Methionine is the signature residue of this site on the archaeal nascent polypeptide-associated complex protein. Its flexible, oily side chain recurs along the target's N-terminal helical region and into the neighbouring strands.

Target sequence: MMGMNPRQMKKLMRQMGIKMEELEGVREVVIRLENREIILRDPAVTVITAQGEKSYQIVPGSEEVRQTLNISEEDIKLVMEQAGVDYDTARKALEETKGDLAEAILKLQE

The binder is a nanobody, with this starting sequence: QVQLQESGGGLVQPGGSLRLSCAASGSIFNALLLGWYRQAPGKQREPVAISPTGGRSVYAEPVKGRFTISRDNAQNKVYLQMNSLKPEDTAVYYCWLKEPLAKDASWGQGTQVTVSS

The predicted pose of the binder on its target:
């Protein structure tokens, strides 16, 4: 009697009107803030529904913080002019160089 | 797997109070669910209280308003405060805990509560 198997637990929870679903295959949970993202990798995610309310419990495997990259139209136009490339090419170069104008232009002039 | 041990049961008169304690062998901070159930002689196990982490506690109708589940994460303990006890509350009380990623929930060996005049 050392463990309560999933069937026994589900029965007790059902008697109390509680549903629990452990989500399978979750690769990440992203929490998006105004100027950054918090990325929880390989999390255990469980959805609990009780008394008409739903909640999510998230236990991360690892956590990463990523600053939101904001590439301006002005920077894209500058890369277009200096490197002689179209809009999409300039934008892609800026994305690959994390917004560094000089590096993006140099990359495209190789 | 976390091991659980209940204590605090005993003999009490109707209208009395008891506080059950459940000591966990490890951290309960990340538990998905904490709960108490009970079993009287000759009856099926029945839920008493369930506390989803991050949500409101849910109580079986016969104990609503009289019993309160709580936790102390620092001491890794779960409690059941039982007030206004009735003879119908006589049972062995078991705590249980479900951890993330564990297939089974852990449960203790129980503590006897006897309410008689």
């Amino acid at each position: 009697m050392m463990g309560m198997n999933p069937r026994q637990m589900k029965k007790l929870m059902r008697q109390m009107g509680i549903k629990m679903e452990e989500l399978e295959g979750v690769r990440e949970v992203v929490i998006r803030l105004e100027n950054r993202e918090i990325i929880l990798r390989d999390p255990a995610v469980t959805v609990i529904t009780a008394q008409g309310e739903k909640s999510y419990q998230i236990v991360p495997g690892s956590e990463e913080v990523r600053q939101t990259l904001n590439i301006s139209e002005e920077d894209i136009k500058l890369v277009m002019e200096q490197a002689g490339v179209d809009y999409d090419t300039a934008r892609k170069a800026l994305e690959e160089t994390k917004g560094d104008l000089a590096e993006a232009i140099l990359k495209l002039q190789e | 797997q976390v091991q659980l041990q209940e204590s605090g049961g005993g003999l009490v008169q109707p209208g009395g109070s008891l506080r059950l304690s459940c000591a966990a062998s490890g951290s309960i901070f990340n538990a998905l669910l904490l709960g108490w159930y009970r079993q009287a002689p000759g009856k099926q196990r029945e839920p008493v209280a369930i506390s989803p982490t991050g949500g409101r506690s849910v109580y079986a109708e016969p104990v609503k308003g009289r019993f309160t589940i709580s936790r102390d994460n620092a001491q890794n303990k779960v409690y059941l405060q039982m007030n206004s006890l009735k003879p119908e509350d006589t049972a062995v009380y078991y705590c249980w805990l479900k951890e993330p990623l564990a297939k089974d929930a852990s449960w203790g060996q129980g503590t006897q509560v006897t309410v008689s005049s």

All structures and outcomes here are computed predictions, not measurements. Numbering runs sequentially along each chain rather than following an antibody scheme. Every change is made in the binder and compared with the parent, the best design so far.

## Trial 1: CDR3

Problem: Should we expect Leu101Gly + Ser106Leu to leave binding intact, or alter it?

Solution: Predicted binding stays intact. Leu101 rests against target Ala44, whereas glycine makes a backbone hydrogen bond to target Glu22, perhaps an even trade. Position 106 has no lasting contact with either side chain. The starting design remains the parent.

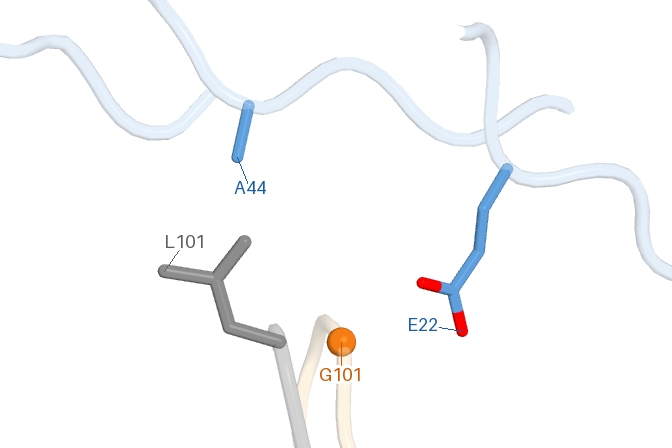
Leu101Gly near target Glu22 and Ala44, with the old side chain gray, the new one orange and target residues blue. Each close-up shows one of several predicted models, with close polar atoms joined by dashes; a bond that most other predictions lack is treated as absent in the text.

## Trial 2: CDR1 and CDR2

Problem: Is the Leu32Ser + Val58Leu variant predicted to bind better or worse than the parent?

Solution: Worse, and it is dropped. In the parent, Leu32 lies against target Thr46 and Gln57, and Val58 against target Met16, Ile18 and Gln51. Serine removes nonpolar surface and leucine adds bulk. Either could matter, but the variant cannot be placed reliably enough to tell.

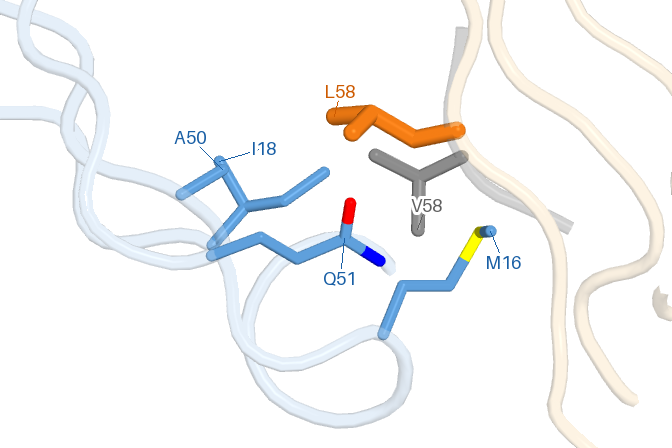
Val58Leu with target Met16, Ile18, Ala50 and Gln51.

## Trial 3: CDR1 and CDR2

Problem: Which way does predicted affinity move with Ala31Ser + Arg56His?

Solution: It stays put, as does the parent. Ser31 keeps alanine's hydrogen bond to target Gln57, which uses the backbone. His56 gives up arginine's salt bridge and only grazes target Glu53, suggesting that this charge pair is dispensable here.

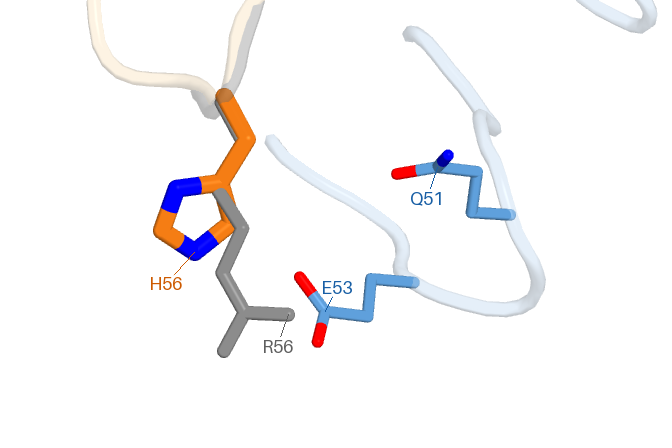
Arg56His beside target Gln51 and Glu53.

## Trial 4: CDR3

Problem: Should Asp104Arg preserve binding or shift it?

Solution: The model has it preserved. Aspartate skims target Met4, Asn5 and Pro6. The longer arginine lies along target Gly3, Met4 and Asn5 and hydrogen bonds to the Gly3 backbone. These extra contacts bring no clear gain, so the change is not kept.

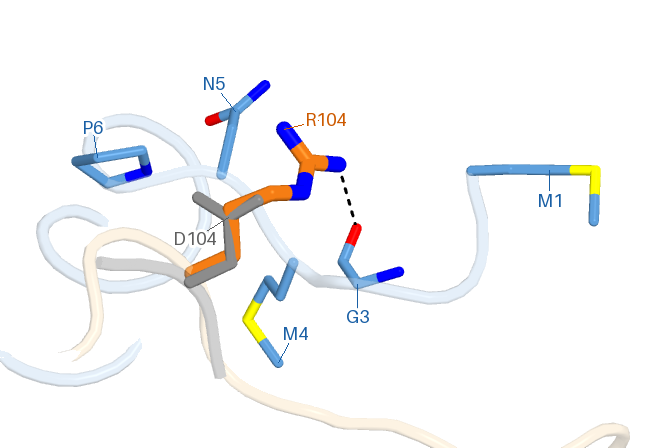
Asp104Arg beside target Met1, Gly3, Met4, Asn5 and Pro6.

## Trial 5: CDR1 and CDR3

Problem: Before ordering Leu33Phe + Ala105Arg, should we expect stronger or weaker binding?

Solution: Far weaker in the prediction, so the parent stands. Leu33 meets target Met13, and Ala105 shares a backbone hydrogen bond with target Met4. Both replacements are larger and might crowd these spots, but no dependable complex emerges to show which is responsible.

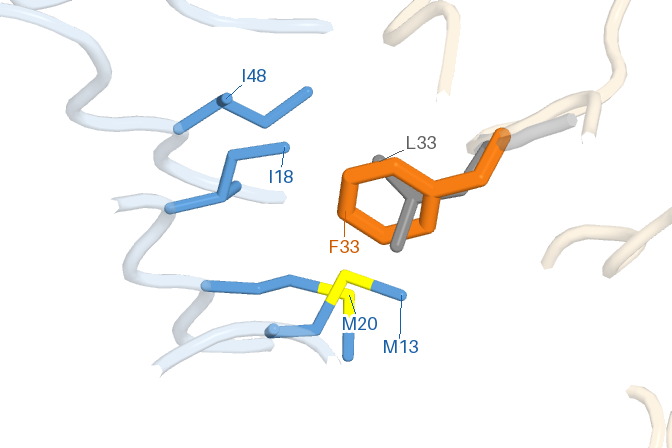
Leu33Phe with target Met13, Ile18, Met20 and Ile48.

## Trial 6: CDR2

Problem: Where does Tyr59His take the computed affinity?

Solution: Nowhere in particular. Both rings only brush target Met16, so this swap probably has little to act on. The parent is unchanged.

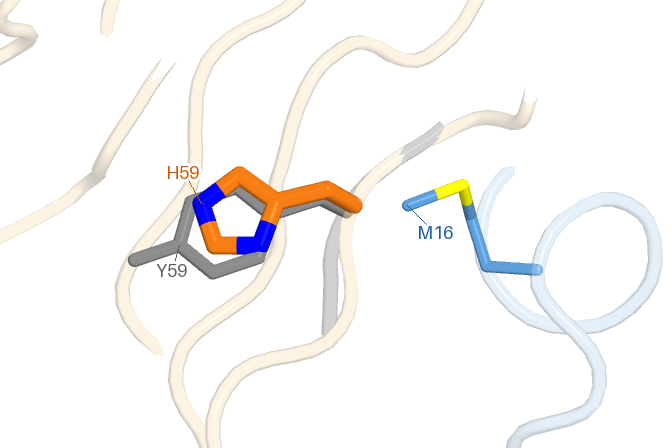
Tyr59His near target Met16.

## Trial 7: CDR2

Problem: Do we expect Thr53Ala to leave binding as it is, or alter it?

Solution: It alters predicted binding for the better. Threonine hardly reaches target Gln57, while alanine settles against it and makes a backbone hydrogen bond to target Ser55. Binder Leu32 and Lys98 also gain contact with target Met20, although Ala31 loses its bond to target Gln57 and Pro52 eases off target Ile48. The smaller side chain may let the loop sit closer to the strand. This variant becomes the parent.

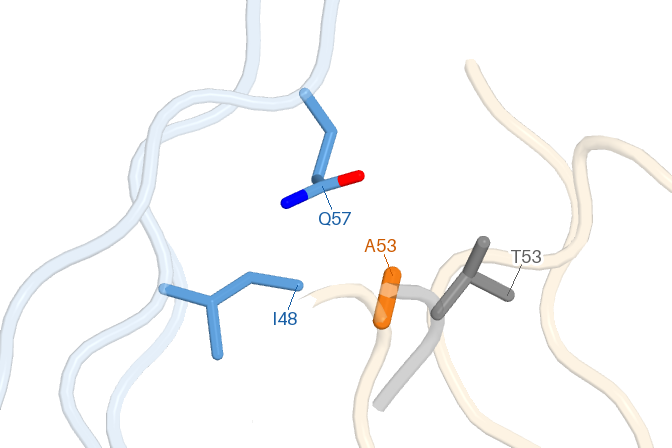
Thr53Ala with target Ile48 and Gln57.

## Trial 8: CDR2

Problem: Would Pro52Leu + Tyr59Pro bind better or worse than the parent?

Solution: Modelled binding drops. Leu52 presses on target Ile48, which proline only skims, and position 59 stays marginal to target Met16. However, binder Ala53 loses its hold on target Ser55 and Gln57. Moving prolines may reshape the loop, though neither change is isolated. Both are discarded.

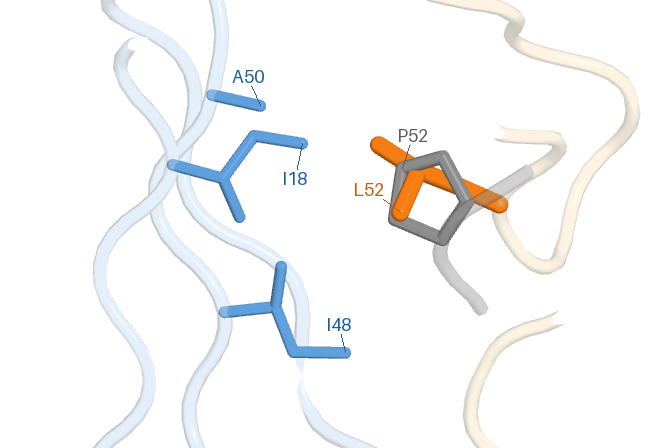
Pro52Leu with target Ile18, Ile48 and Ala50.

## Trial 9: CDR2

Problem: In which direction does predicted affinity go with Gly54Ala?

Solution: Downward, so glycine stays. Gly54 lightly touches target Ser55 and Gln57, and alanine grazes only Ser55. Neighbouring Ala53 loses its hydrogen bond to target Ser55. Glycine allows backbone angles that alanine resists, and the loop may need them to make that bond.

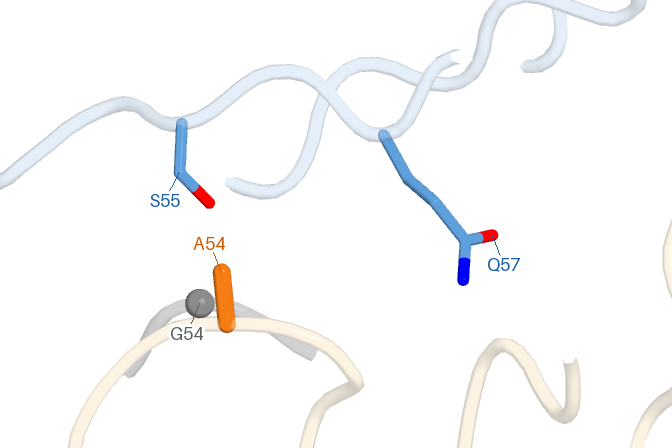
Gly54Ala beside target Ser55 and Gln57.

## Trial 10: CDR1 and CDR2

Problem: Should binding hold steady or shift with Leu33Glu + Tyr59Arg?

Solution: Predicted binding shifts sharply for the worse, and the pair is rejected. The variant has no trustworthy bound arrangement. In the parent, Leu33 sits against target Met13 and Met20, while Tyr59 is peripheral to target Met16. Placing a charge among methionines is the likelier cost, although the pair cannot prove it.

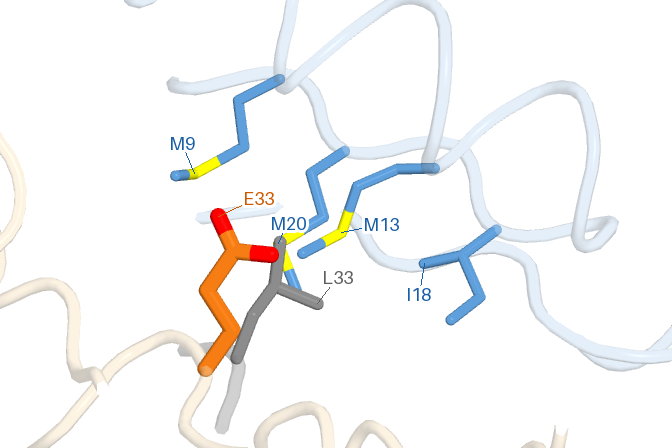
Leu33Glu with target Met9, Met13, Ile18 and Met20.

## Trial 11: CDR2

Problem: If we order Ala53Leu + Val58Thr, should we expect better or worse binding?

Solution: Worse, by the prediction, so neither is kept. Leu53 still meets target Gln57, but its backbone hydrogen bond moves there from target Ser55. Thr58 retains valine's contacts with target Met16 and Ile18 and hydrogen bonds to Gln51. Bulk at 53 or polarity beside that oily patch could explain the loss.

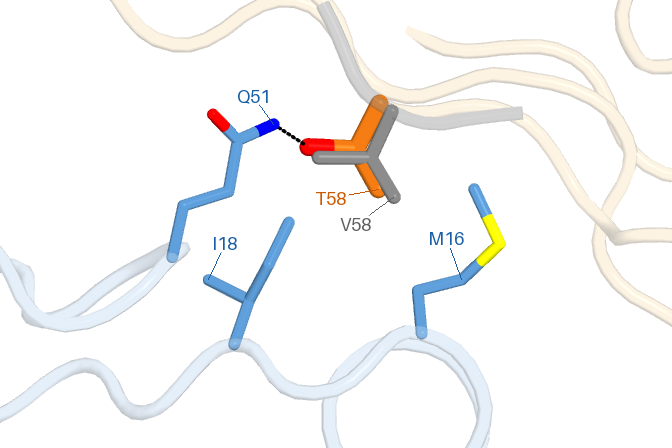
Val58Thr with target Met16, Ile18 and Gln51.

## Trial 12: CDR2 and CDR3

Problem: Which way does Gly55Leu + Asp104Asn move the modelled affinity?

Solution: Upward. Gly55 has no stable contact, whereas leucine spreads across target Ile48, Thr49, Ala50, Glu53, Lys54 and Ser55. Uncharged Asn104 also sits more firmly against target Met4 and Asn5 than aspartate does. Covering unused strand surface is a plausible source of the gain, but this trial cannot divide the credit. Both changes enter the parent.

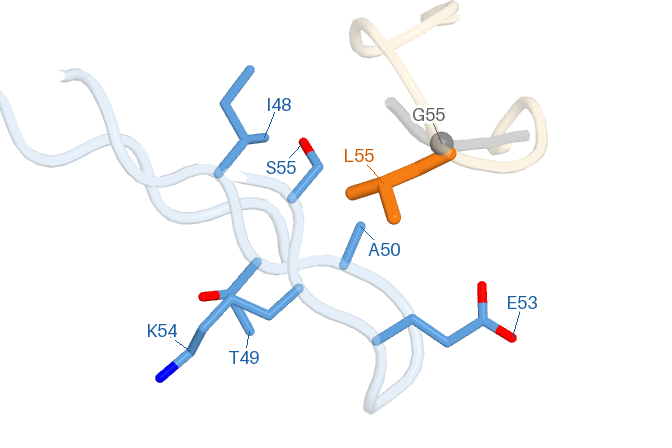
Gly55Leu with target Ile48, Thr49, Ala50, Glu53, Lys54 and Ser55.

## Trial 13: CDR2

Problem: Is Leu55Ser + Tyr59Trp expected to leave binding intact, or alter it?

Solution: It alters predicted binding for the worse, and the parent stands. Serine gives up leucine's broad footprint and merely grazes target Ala50. Trp59, like tyrosine, stays at the fringe of target Met16. The lost packing at 55 is the likelier cause.

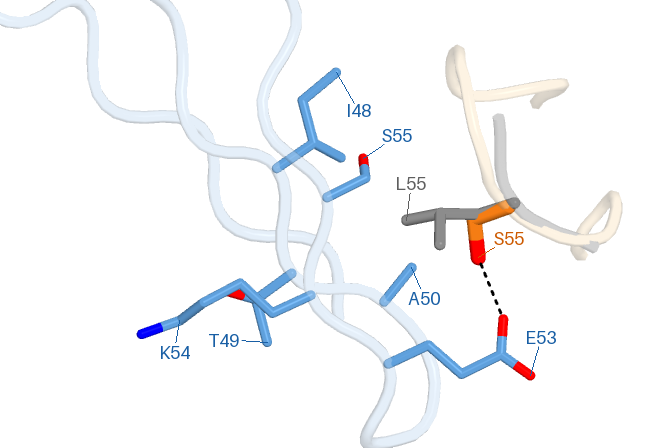
Leu55Ser with target Ile48, Thr49, Ala50, Glu53, Lys54 and Ser55.

## Trial 14: CDR2 and CDR3

Problem: Does the Arg56Tyr + Leu101Phe variant bind better or worse in the model?

Solution: Worse, so it is set aside. Tyr56 loses the salt bridge to target Glu53 and finds no other partner, while Phe101 leans on target Ala44 more than leucine does. Since His56 loses the same bridge without apparent cost in trial 3, the contacts do not fully explain this result.

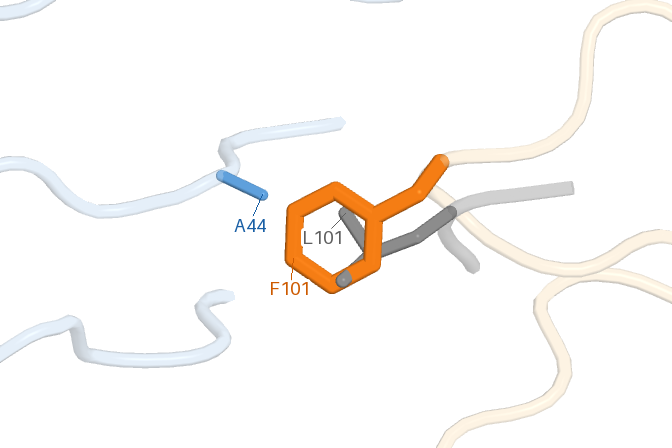
Leu101Phe beside target Ala44.

## Trial 15: CDR3

Problem: What happens to predicted affinity with Lys98Leu + Asn104Asp?

Solution: It stays about level, and the parent is retained. Leu98 keeps lysine's contacts with target Met9 and Met20 but loses the salt bridge to Glu22. Asp104 touches target Gly3 and Met4 instead of Met4 and Asn5. Restoring aspartate has no evident cost, which points to Leu55 as the main contributor in trial 12.

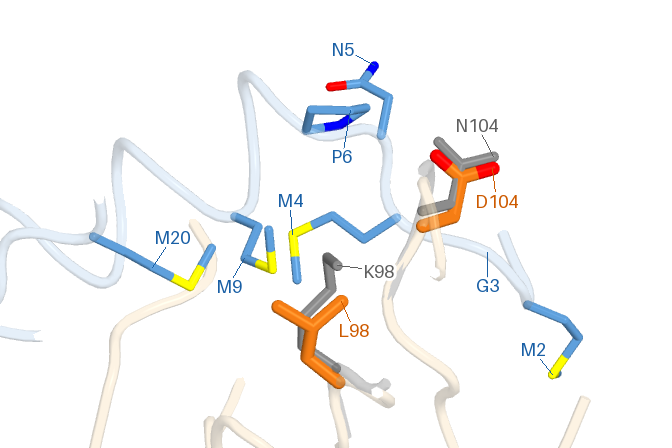
Lys98Leu + Asn104Asp with target Gly3, Met4, Asn5, Met9 and Met20.

## Trial 16: CDR3

Problem: Should Lys98Leu alone preserve binding or shift it?

Solution: Computed binding is preserved, and the parent stays. Leucine again meets target Met9 and Met20 without the bridge to Glu22. This suggests that lysine's hydrocarbon stem does the useful work, or that leucine's packing offsets the lost charge pair.

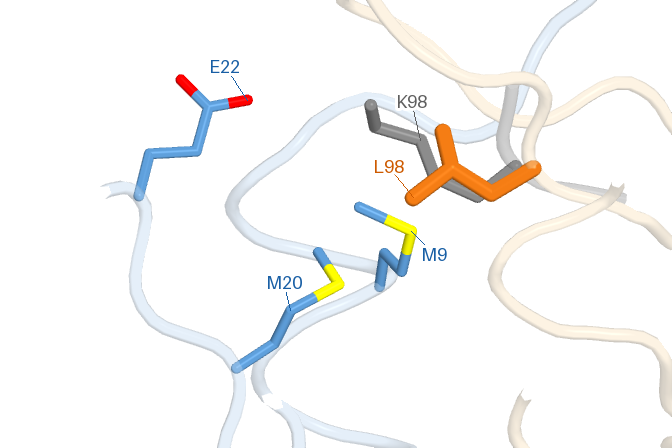
Lys98Leu with target Met9, Met20 and Glu22.

## Trial 17: CDR3

Problem: Is Lys98Leu + Ala105Pro predicted to bind better or worse than the parent?

Solution: Better, and both changes are carried forward. Leu98 behaves as before. Ala105 touches target Met4 and shares a backbone hydrogen bond with it. Proline loses that bond but fits against target Met4, Asn5, Pro6 and Met9, while binder Asn104 shifts from target Met4 to Pro6. Because Lys98Leu alone is neutral, the gain points to proline, whose ring probably adds packing and may stiffen the loop.

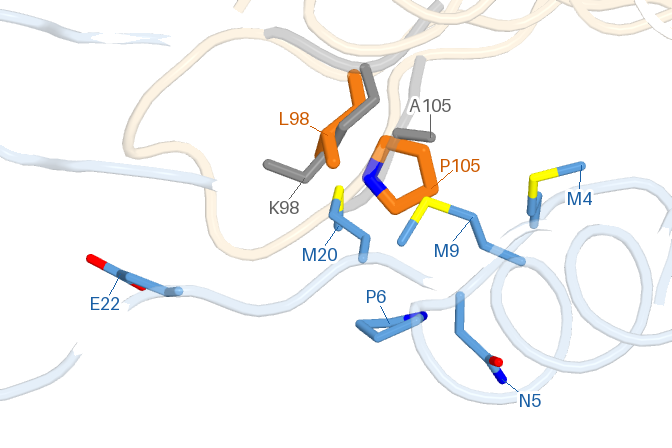
Lys98Leu + Ala105Pro with target Met4, Asn5, Pro6, Met9, Met20 and Glu22.

## The resulting design

The best design overall carries Thr53Ala + Gly55Leu + Lys98Leu + Asp104Asn + Ala105Pro. It is predicted to bind far better than the start, with a confidently modelled interface.

Final sequence: QVQLQESGGGLVQPGGSLRLSCAASGSIFNALLLGWYRQAPGKQREPVAISPAGLRSVYAEPVKGRFTISRDNAQNKVYLQMNSLKPEDTAVYYCWLLEPLAKNPSWGQGTQVTVSS

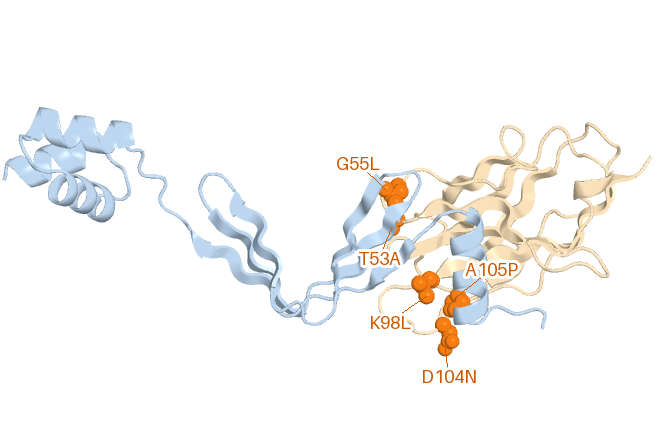
The whole final complex, with the target pale blue, the binder pale orange and side chains that differ from the start as orange spheres.

## What this target wants

The predictions favor nonpolar side chains fitted to the target's methionines. Binder Tyr37, Trp96, Pro105 and Trp107 gather around target Met4. Leu33 and Leu98 cover target Met9, Met13 and Met20 between them, while Pro47, Ile50, Val58 and Ala60 meet target Met16.

Along the target's strands, they favor small alanine at binder 53, glycine at 54 and leucine at 55, preserving the backbone bond to target Ser55 while covering the surface around Ile48. The salt bridges from binder 56 and 98 appear optional, and position 104 accepts varied polar residues.

The predictions argue against enlarging Gly54. They also caution against aromatic or charged residues at 33, shrinking Leu32 or Leu55, and replacing Pro52 or Val58, although that evidence comes from paired changes. Extra contacts that come at the expense of the loop's existing fit are best avoided.